# Reading side-chain swaps in a nanobody against a RidA family protein

The surface covered by this nanobody lay on a RidA family protein from Alphaproteobacteria. It combined a helix near the target's N-terminus with neighbouring loops, offering a mix of hydrophobic and charged side chains. The structures and binding effects described here may be plausible, but all were computed and none was measured.

Target sequence: MVIPTDRAQAAYDQIHYAPARRAGDYLYISGVIAGPRAGEGRDAAAFKDQARRAFRTIEATLKAEGLTFADVTMINSFHVWNGPGFTGSREEQFATFSAAKDEFMPAPHPAWTAVGTTGLLAPDGVVEIQMIAYAPKRGGRR

Starting nanobody: QVQLVESGGGLVQVGGSLRLSCVVSGSNFRLANVGWYRQAPGKRREMVADIDIQFDTTYAGSVKGRFTISRDNAKKTSYLQMNNVKPEDTGVYYCRLHTKGTYWGQGTQVTVSS

Numbering runs sequentially along each chain rather than by an antibody scheme.

In the starting model, the nanobody's CDR2 loop made most of the contacts, reaching the target's helix at Arg7 to Ile15 and its loops at Tyr17, Arg37, Ala38, Leu121 and Ala122. CDR1 and CDR3 met the target's Leu121 to Asp124 loop. Each variant was built from, and compared with, the parent sequence, meaning the best design up to that point.

## 1. Asp50Leu and Asp56Lys

The predicted annotation for Asp50Leu with Asp56Lys was strongly affinity-reducing. In the parent's CDR2, Asp50 had rested against the target's Ala38, while Asp56 formed salt bridges with its Arg7 and Arg37. The variant could not be placed reliably on the target. A lysine facing arginines probably turned attraction into repulsion, although Leu50 may have contributed too.

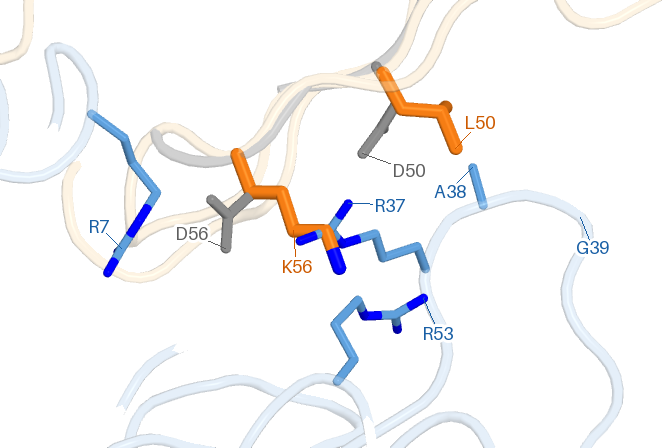
Asp56Lys and Asp50Leu, laid onto the earlier design's pose near the target's Arg7, Arg37 and Ala38, with old side chains gray, new ones orange and target residues blue. The close-ups each come from a single predicted structure, whose polar contacts are dashed; some don't hold up in repeat predictions, and the text doesn't count them.

## 2. Ile53Lys and Thr99Ile

Ile53Lys with Thr99Ile made predicted binding much weaker. Ile53, in CDR2, had packed against the target's Leu121 and Ala122, whereas Thr99, in CDR3, only grazed its Pro123. No dependable binding pose emerged. Pressing a charge against nonpolar residues could have been costly, as could the extra bulk at 99.

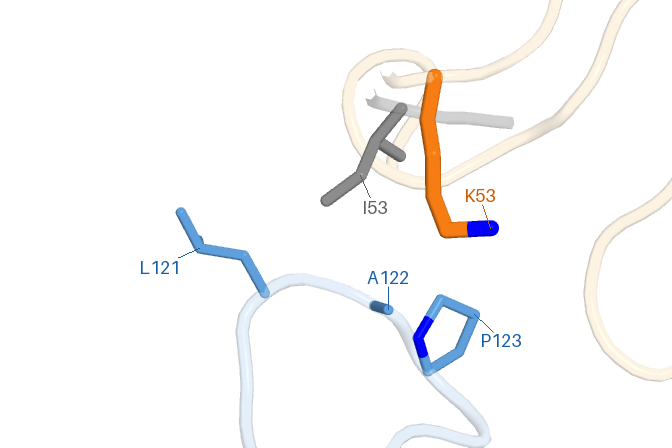
Ile53Lys beside the target's Leu121, Ala122 and Pro123.

## 3. Arg30Ile and Ala32Ser

Our model suggested that Arg30Ile with Ala32Ser left recognition of the target about the same. Neither CDR1 position kept up a contact with the target before or after, which may explain the tolerance. The parent sequence was retained.

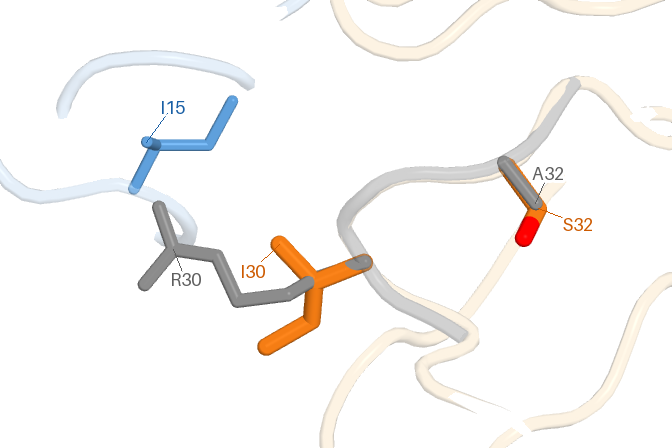
Arg30Ile and Ala32Ser, shown with the target's Ile15.

## 4. Asp56Trp

Asp56Trp was annotated as affinity-enhancing in the prediction. It gave up the salt bridges to the target's Arg7 and Arg37, but the tryptophan still packed against both and also reached the target's Thr57. An indole ring can stack against arginine's flat, charged end, and this broad contact may have outweighed salt bridges weakened by surrounding water. This variant became the parent sequence.

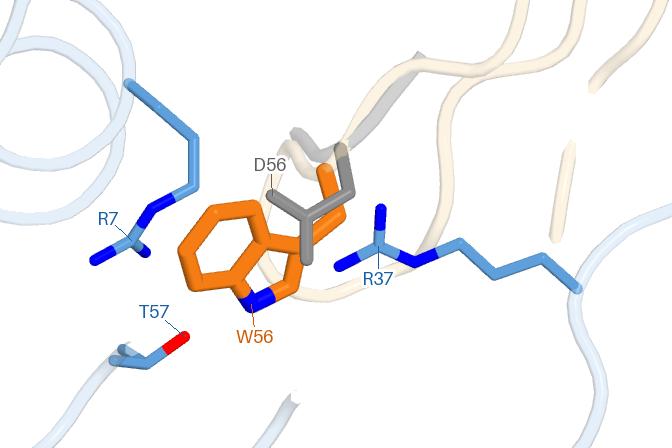
Asp56Trp with the target's Arg7, Arg37 and Thr57.

## 5. Phe55Glu

Phe55Glu made modelled binding far weaker. The CDR2 phenylalanine had lain along the target's helix, against Ala10, Ala11, Gln14 and Ile15. With glutamate, the model found no convincing complex. This largely nonpolar patch probably offered a carboxylate little in return for shedding its water.

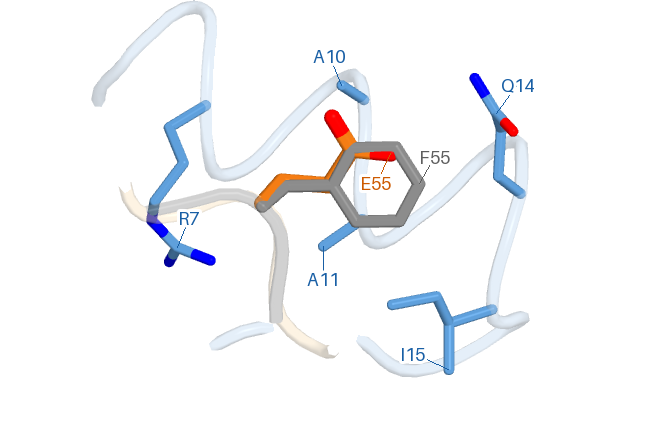
Phe55Glu at the target's Arg7, Ala10, Ala11, Gln14 and Ile15.

## 6. Phe55Val

Our model suggested that Phe55Val hindered recognition of the target, though less severely than glutamate had. Valine touched the target's Arg7, Ala10 and Ala11 but fell short of Gln14 and Ile15. Being hydrophobic was apparently not enough, as the side chain also needed to span the patch. Phe55 stayed.

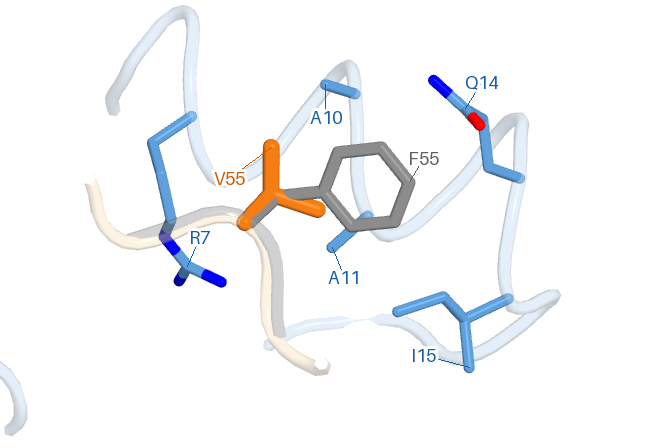
Phe55Val against the target's helix from Arg7 to Ile15.

## 7. Asp52Glu and Thr99Ser

The computed annotation for Asp52Glu with Thr99Ser was affinity-enhancing. Asp52, in CDR2, had made no lasting contact, while the longer glutamate just brushed the target's Pro36 and Arg37. Ser99 grazed the target's Pro123 as threonine had. Elsewhere, the nanobody's Gln54 gained packing against Leu121, while its Leu31 lost packing there and its Ile53 left Ala122.

Bringing an acid nearer an arginine may have helped, but these contacts did not clearly explain the gain or single out either swap. Both were carried into the new parent sequence.

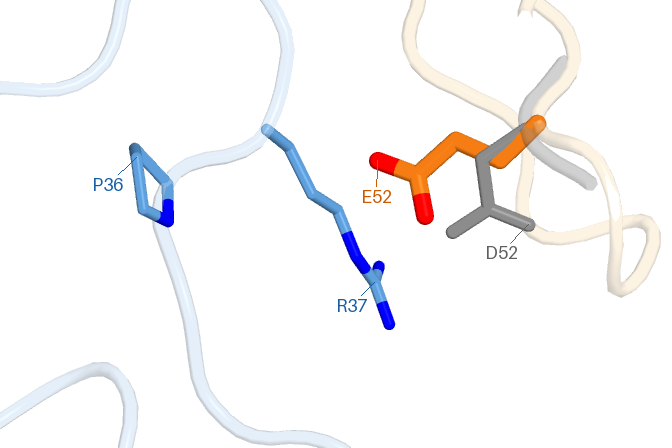
Asp52Glu near the target's Pro36 and Arg37.

## 8. Gln54Glu and Phe55Trp

Gln54Glu with Phe55Trp made predicted binding stronger. Glu54 kept the backbone hydrogen bond to the target's Arg7 and the packing against Leu121. It added packing against Ile15 and Tyr17, and restored a hydrogen bond to Tyr17 seen in the starting design. Trp55 covered the target's Arg7, Ala10, Gln14 and Ile15, dropping only Ala11.

The nanobody's Ile53 and His98 gained packing against Pro123 and Asp124, respectively, while its Asn33 left Pro123 and its Asn73 lost a backbone hydrogen bond to Gln14. A carboxylate is a good acceptor for a tyrosine hydroxyl, which may have helped, but the swaps were not tested apart here. Both entered the parent sequence.

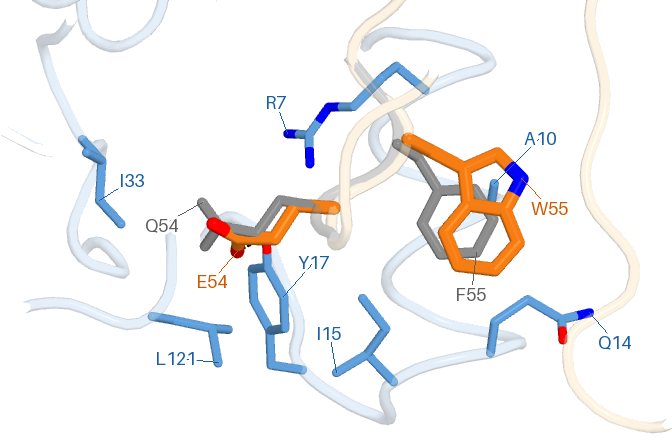
Gln54Glu and Phe55Trp among the target's Arg7, Gln14, Ile15, Tyr17 and Leu121.

## 9. His98Ile

Our model suggested that His98Ile greatly hindered recognition of the target. The CDR3 histidine had packed against the target's Pro123 and Asp124 and hydrogen-bonded to the latter. Isoleucine has no side-chain group able to make that bond, which may be why the variant lacked a reliable pose.

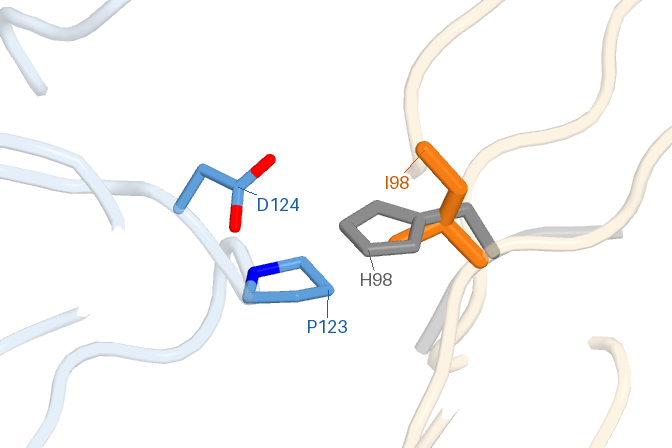
His98Ile beside the target's Pro123 and Asp124.

## 10. Arg30Tyr and Ser99Val

Arg30Tyr with Ser99Val was annotated as strongly affinity-reducing by the model. Position 30 remained away from the target, and Val99, like serine, only skimmed the target's Pro123. The nanobody's Trp55 lost its packing against Ile15, but the contacts did little to explain so large a drop.

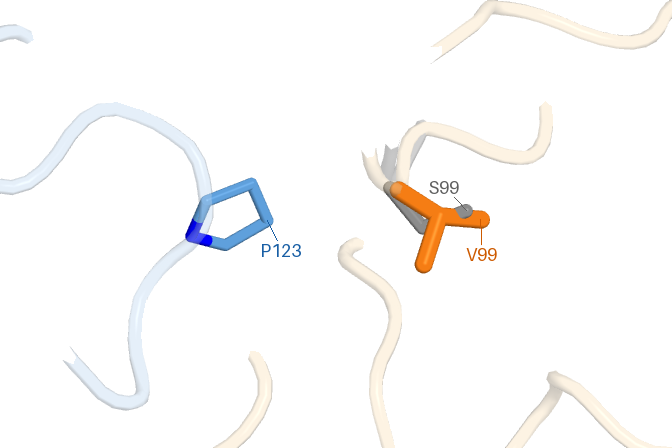
Ser99Val near the target's Pro123.

## 11. Trp56Gln

Trp56Gln made computed binding much weaker. Glutamine packed against and hydrogen-bonded to the target's Arg7 and Arg37, and the nanobody's Asn33 regained Pro123, but the contact with the target's Thr57 disappeared. As with aspartate, polar bonds to these arginines seemed to be worth less than a broad aromatic face.

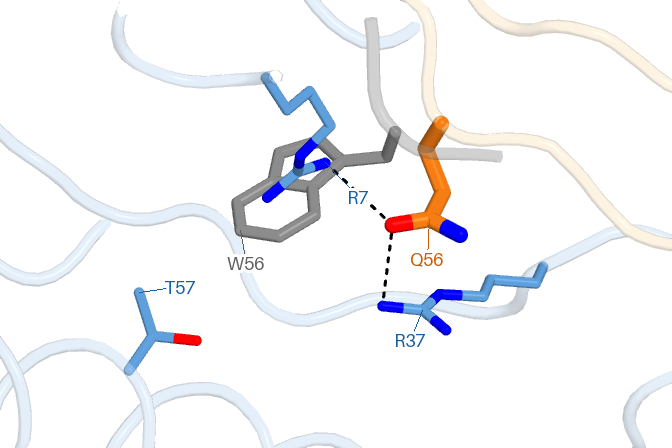
Trp56Gln with the target's Arg7, Arg37 and Thr57.

## 12. Leu31Ile and Thr57Ile

Our model suggested that Leu31Ile with Thr57Ile, both in the nanobody, severely hindered recognition. Ile31 packed against the target's Leu121, which leucine had only grazed, while Ile57 lost threonine's faint contact with Arg37. The nanobody's Asn33 gained Pro123, but its Ile53 lost that contact and its Glu54 stopped packing against Tyr17 and Leu121. One closer fit may have come at the price of displacing CDR2, though either swap could have been responsible.

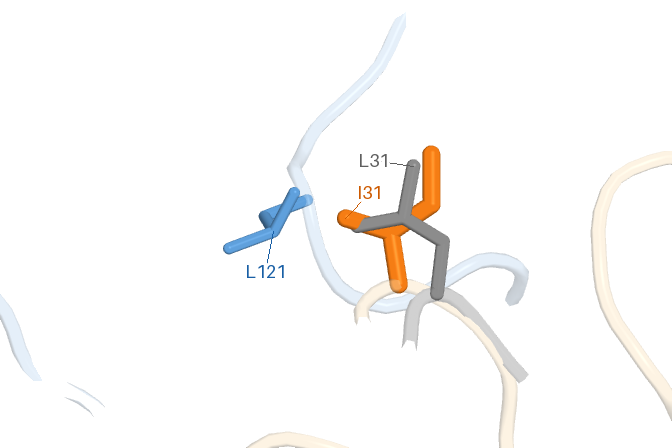
Leu31Ile next to the target's Leu121.

## 13. His98Pro

The predicted annotation for His98Pro was strongly affinity-reducing. Proline held no stable contact with the target, losing both the packing at Pro123 and Asp124 and the hydrogen bond to Asp124. Its rigid backbone may also have distorted CDR3. Together with the isoleucine result, this pointed to a need for histidine's polar ring.

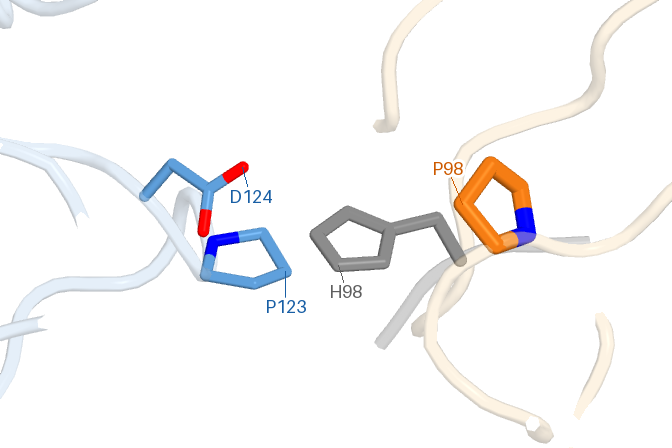
His98Pro by the target's Pro123 and Asp124.

## 14. Glu54Phe

Glu54Phe made modelled binding far weaker. Phenylalanine kept the backbone bond to the target's Arg7, packed against Ile15, Tyr17 and Leu121, and even reached Ile33. However, the hydrogen bond to Tyr17 vanished, and the target's Pro123 exchanged contact with the nanobody's Ile53 for Asn33. Extra hydrophobic packing apparently could not replace a well-placed polar group.

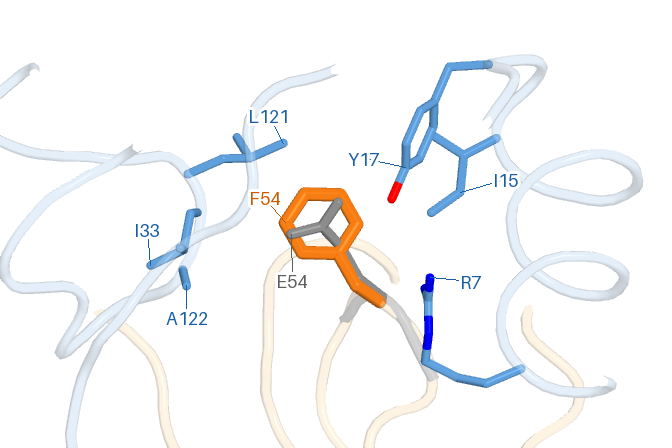
Glu54Phe among the target's Arg7, Ile15, Tyr17, Ile33 and Leu121.

## 15. Glu54Tyr and Trp56Asp

Our model suggested that Glu54Tyr with Trp56Asp greatly hindered recognition. Tyr54 packed against the target's Ile15 and Tyr17 but lost Leu121 and the hydrogen bonds to Arg7 and Tyr17. Asp56 restored the salt bridges to Arg7 and Arg37 while giving up the target's Thr57, and contacts along the target's Leu121 to Asp124 loop were rearranged. Given the earlier single swaps at these positions, both changes probably hurt.

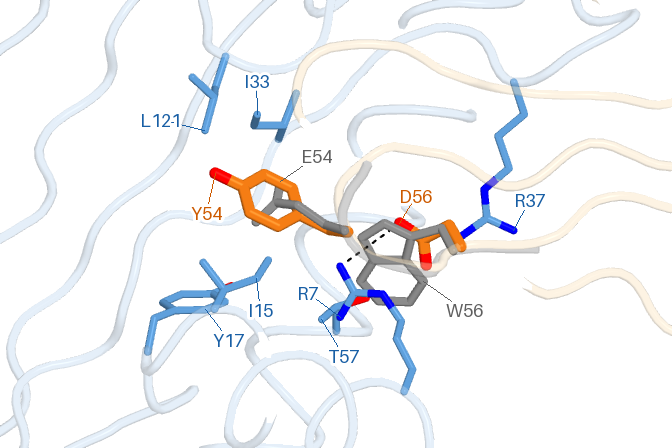
Glu54Tyr and Trp56Asp with the target's Arg7, Ile15, Tyr17, Arg37 and Thr57.

## 16. Ser99Arg

Ser99Arg was annotated as strongly affinity-reducing in the prediction. Serine had made only glancing contact with the target's Pro123, yet arginine left the complex without a trustworthy pose. That contact alone did not explain the loss. A long, charged side chain may have crowded the interface or disturbed the neighbouring His98.

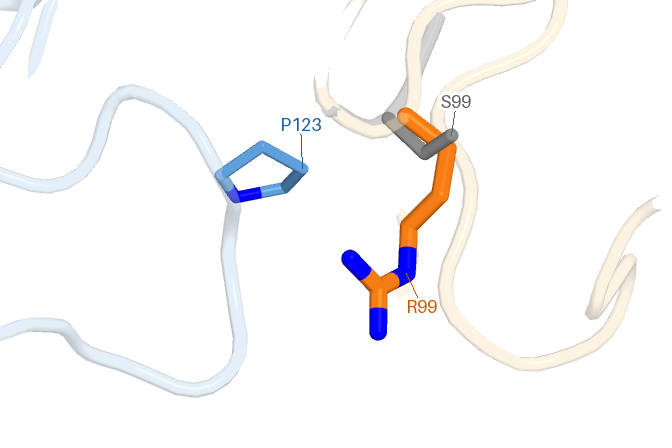
Ser99Arg near the target's Pro123.

## 17. Ile53Thr and Trp55Phe

Ile53Thr with Trp55Phe made predicted binding little different. Thr53 lost the target's Pro123 but still packed against Leu121 and added a hydrogen bond to its backbone. Phe55 covered the same helical patch as tryptophan, plus Ala11. The nanobody's framework residues Arg71 and Asn73 regained backbone hydrogen bonds to Gln14 and its Asn33 regained Pro123, while its Glu54 left Ile15. Gains and losses seemed to balance, and the parent sequence was kept.

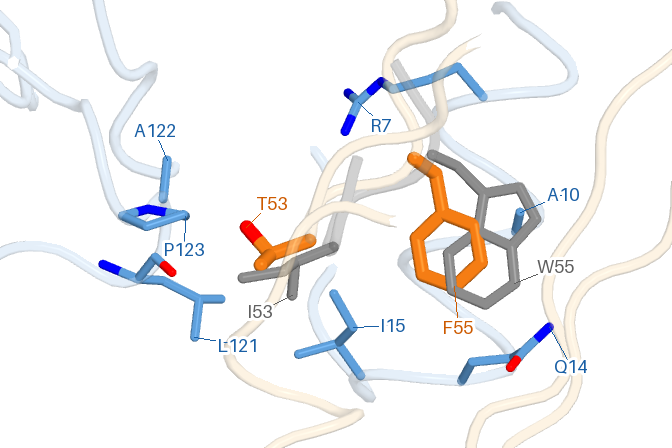
Trp55Phe and Ile53Thr with the target's Arg7, Ala10, Gln14, Ile15, Leu121 and Pro123.

## What this target wants from a binder

The best design was variant 8, carrying Asp52Glu, Gln54Glu, Phe55Trp, Asp56Trp and Thr99Ser. It was predicted to bind far better than the starting nanobody, with a confidently modelled interface.

Final nanobody: QVQLVESGGGLVQVGGSLRLSCVVSGSNFRLANVGWYRQAPGKRREMVADIEIEWWTTYAGSVKGRFTISRDNAKKTSYLQMNNVKPEDTGVYYCRLHSKGTYWGQGTQVTVSS

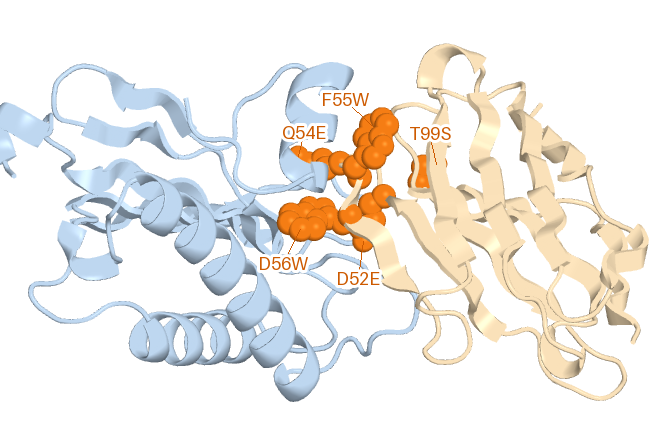
The whole final complex, with the target pale blue, the nanobody pale orange and the side chains that differ from the start as orange spheres.

The predictions favored an interface carried by nanobody positions 53 to 56 and His98, with Asp50 resting against the target's Ala38. Position 56 did best with tryptophan against the target's Arg7, Arg37 and Thr57, and position 55 with a large aromatic ring along the helix. Position 54 suited glutamate, able to hydrogen-bond to the target's Tyr17. Position 53 accommodated isoleucine or, in one paired swap, threonine against Leu121. Histidine at 98 supplied a partner for the target's Asp124, and the best design had a small serine beside it at 99.

The predictions disfavored an acidic or small side chain at 55, an aromatic ring at 54, replacing Trp56 with a smaller polar residue, removing His98 and placing arginine at 99. Lysine at 53 or 56 and valine or isoleucine at 99 also looked risky, although each was seen only alongside another swap.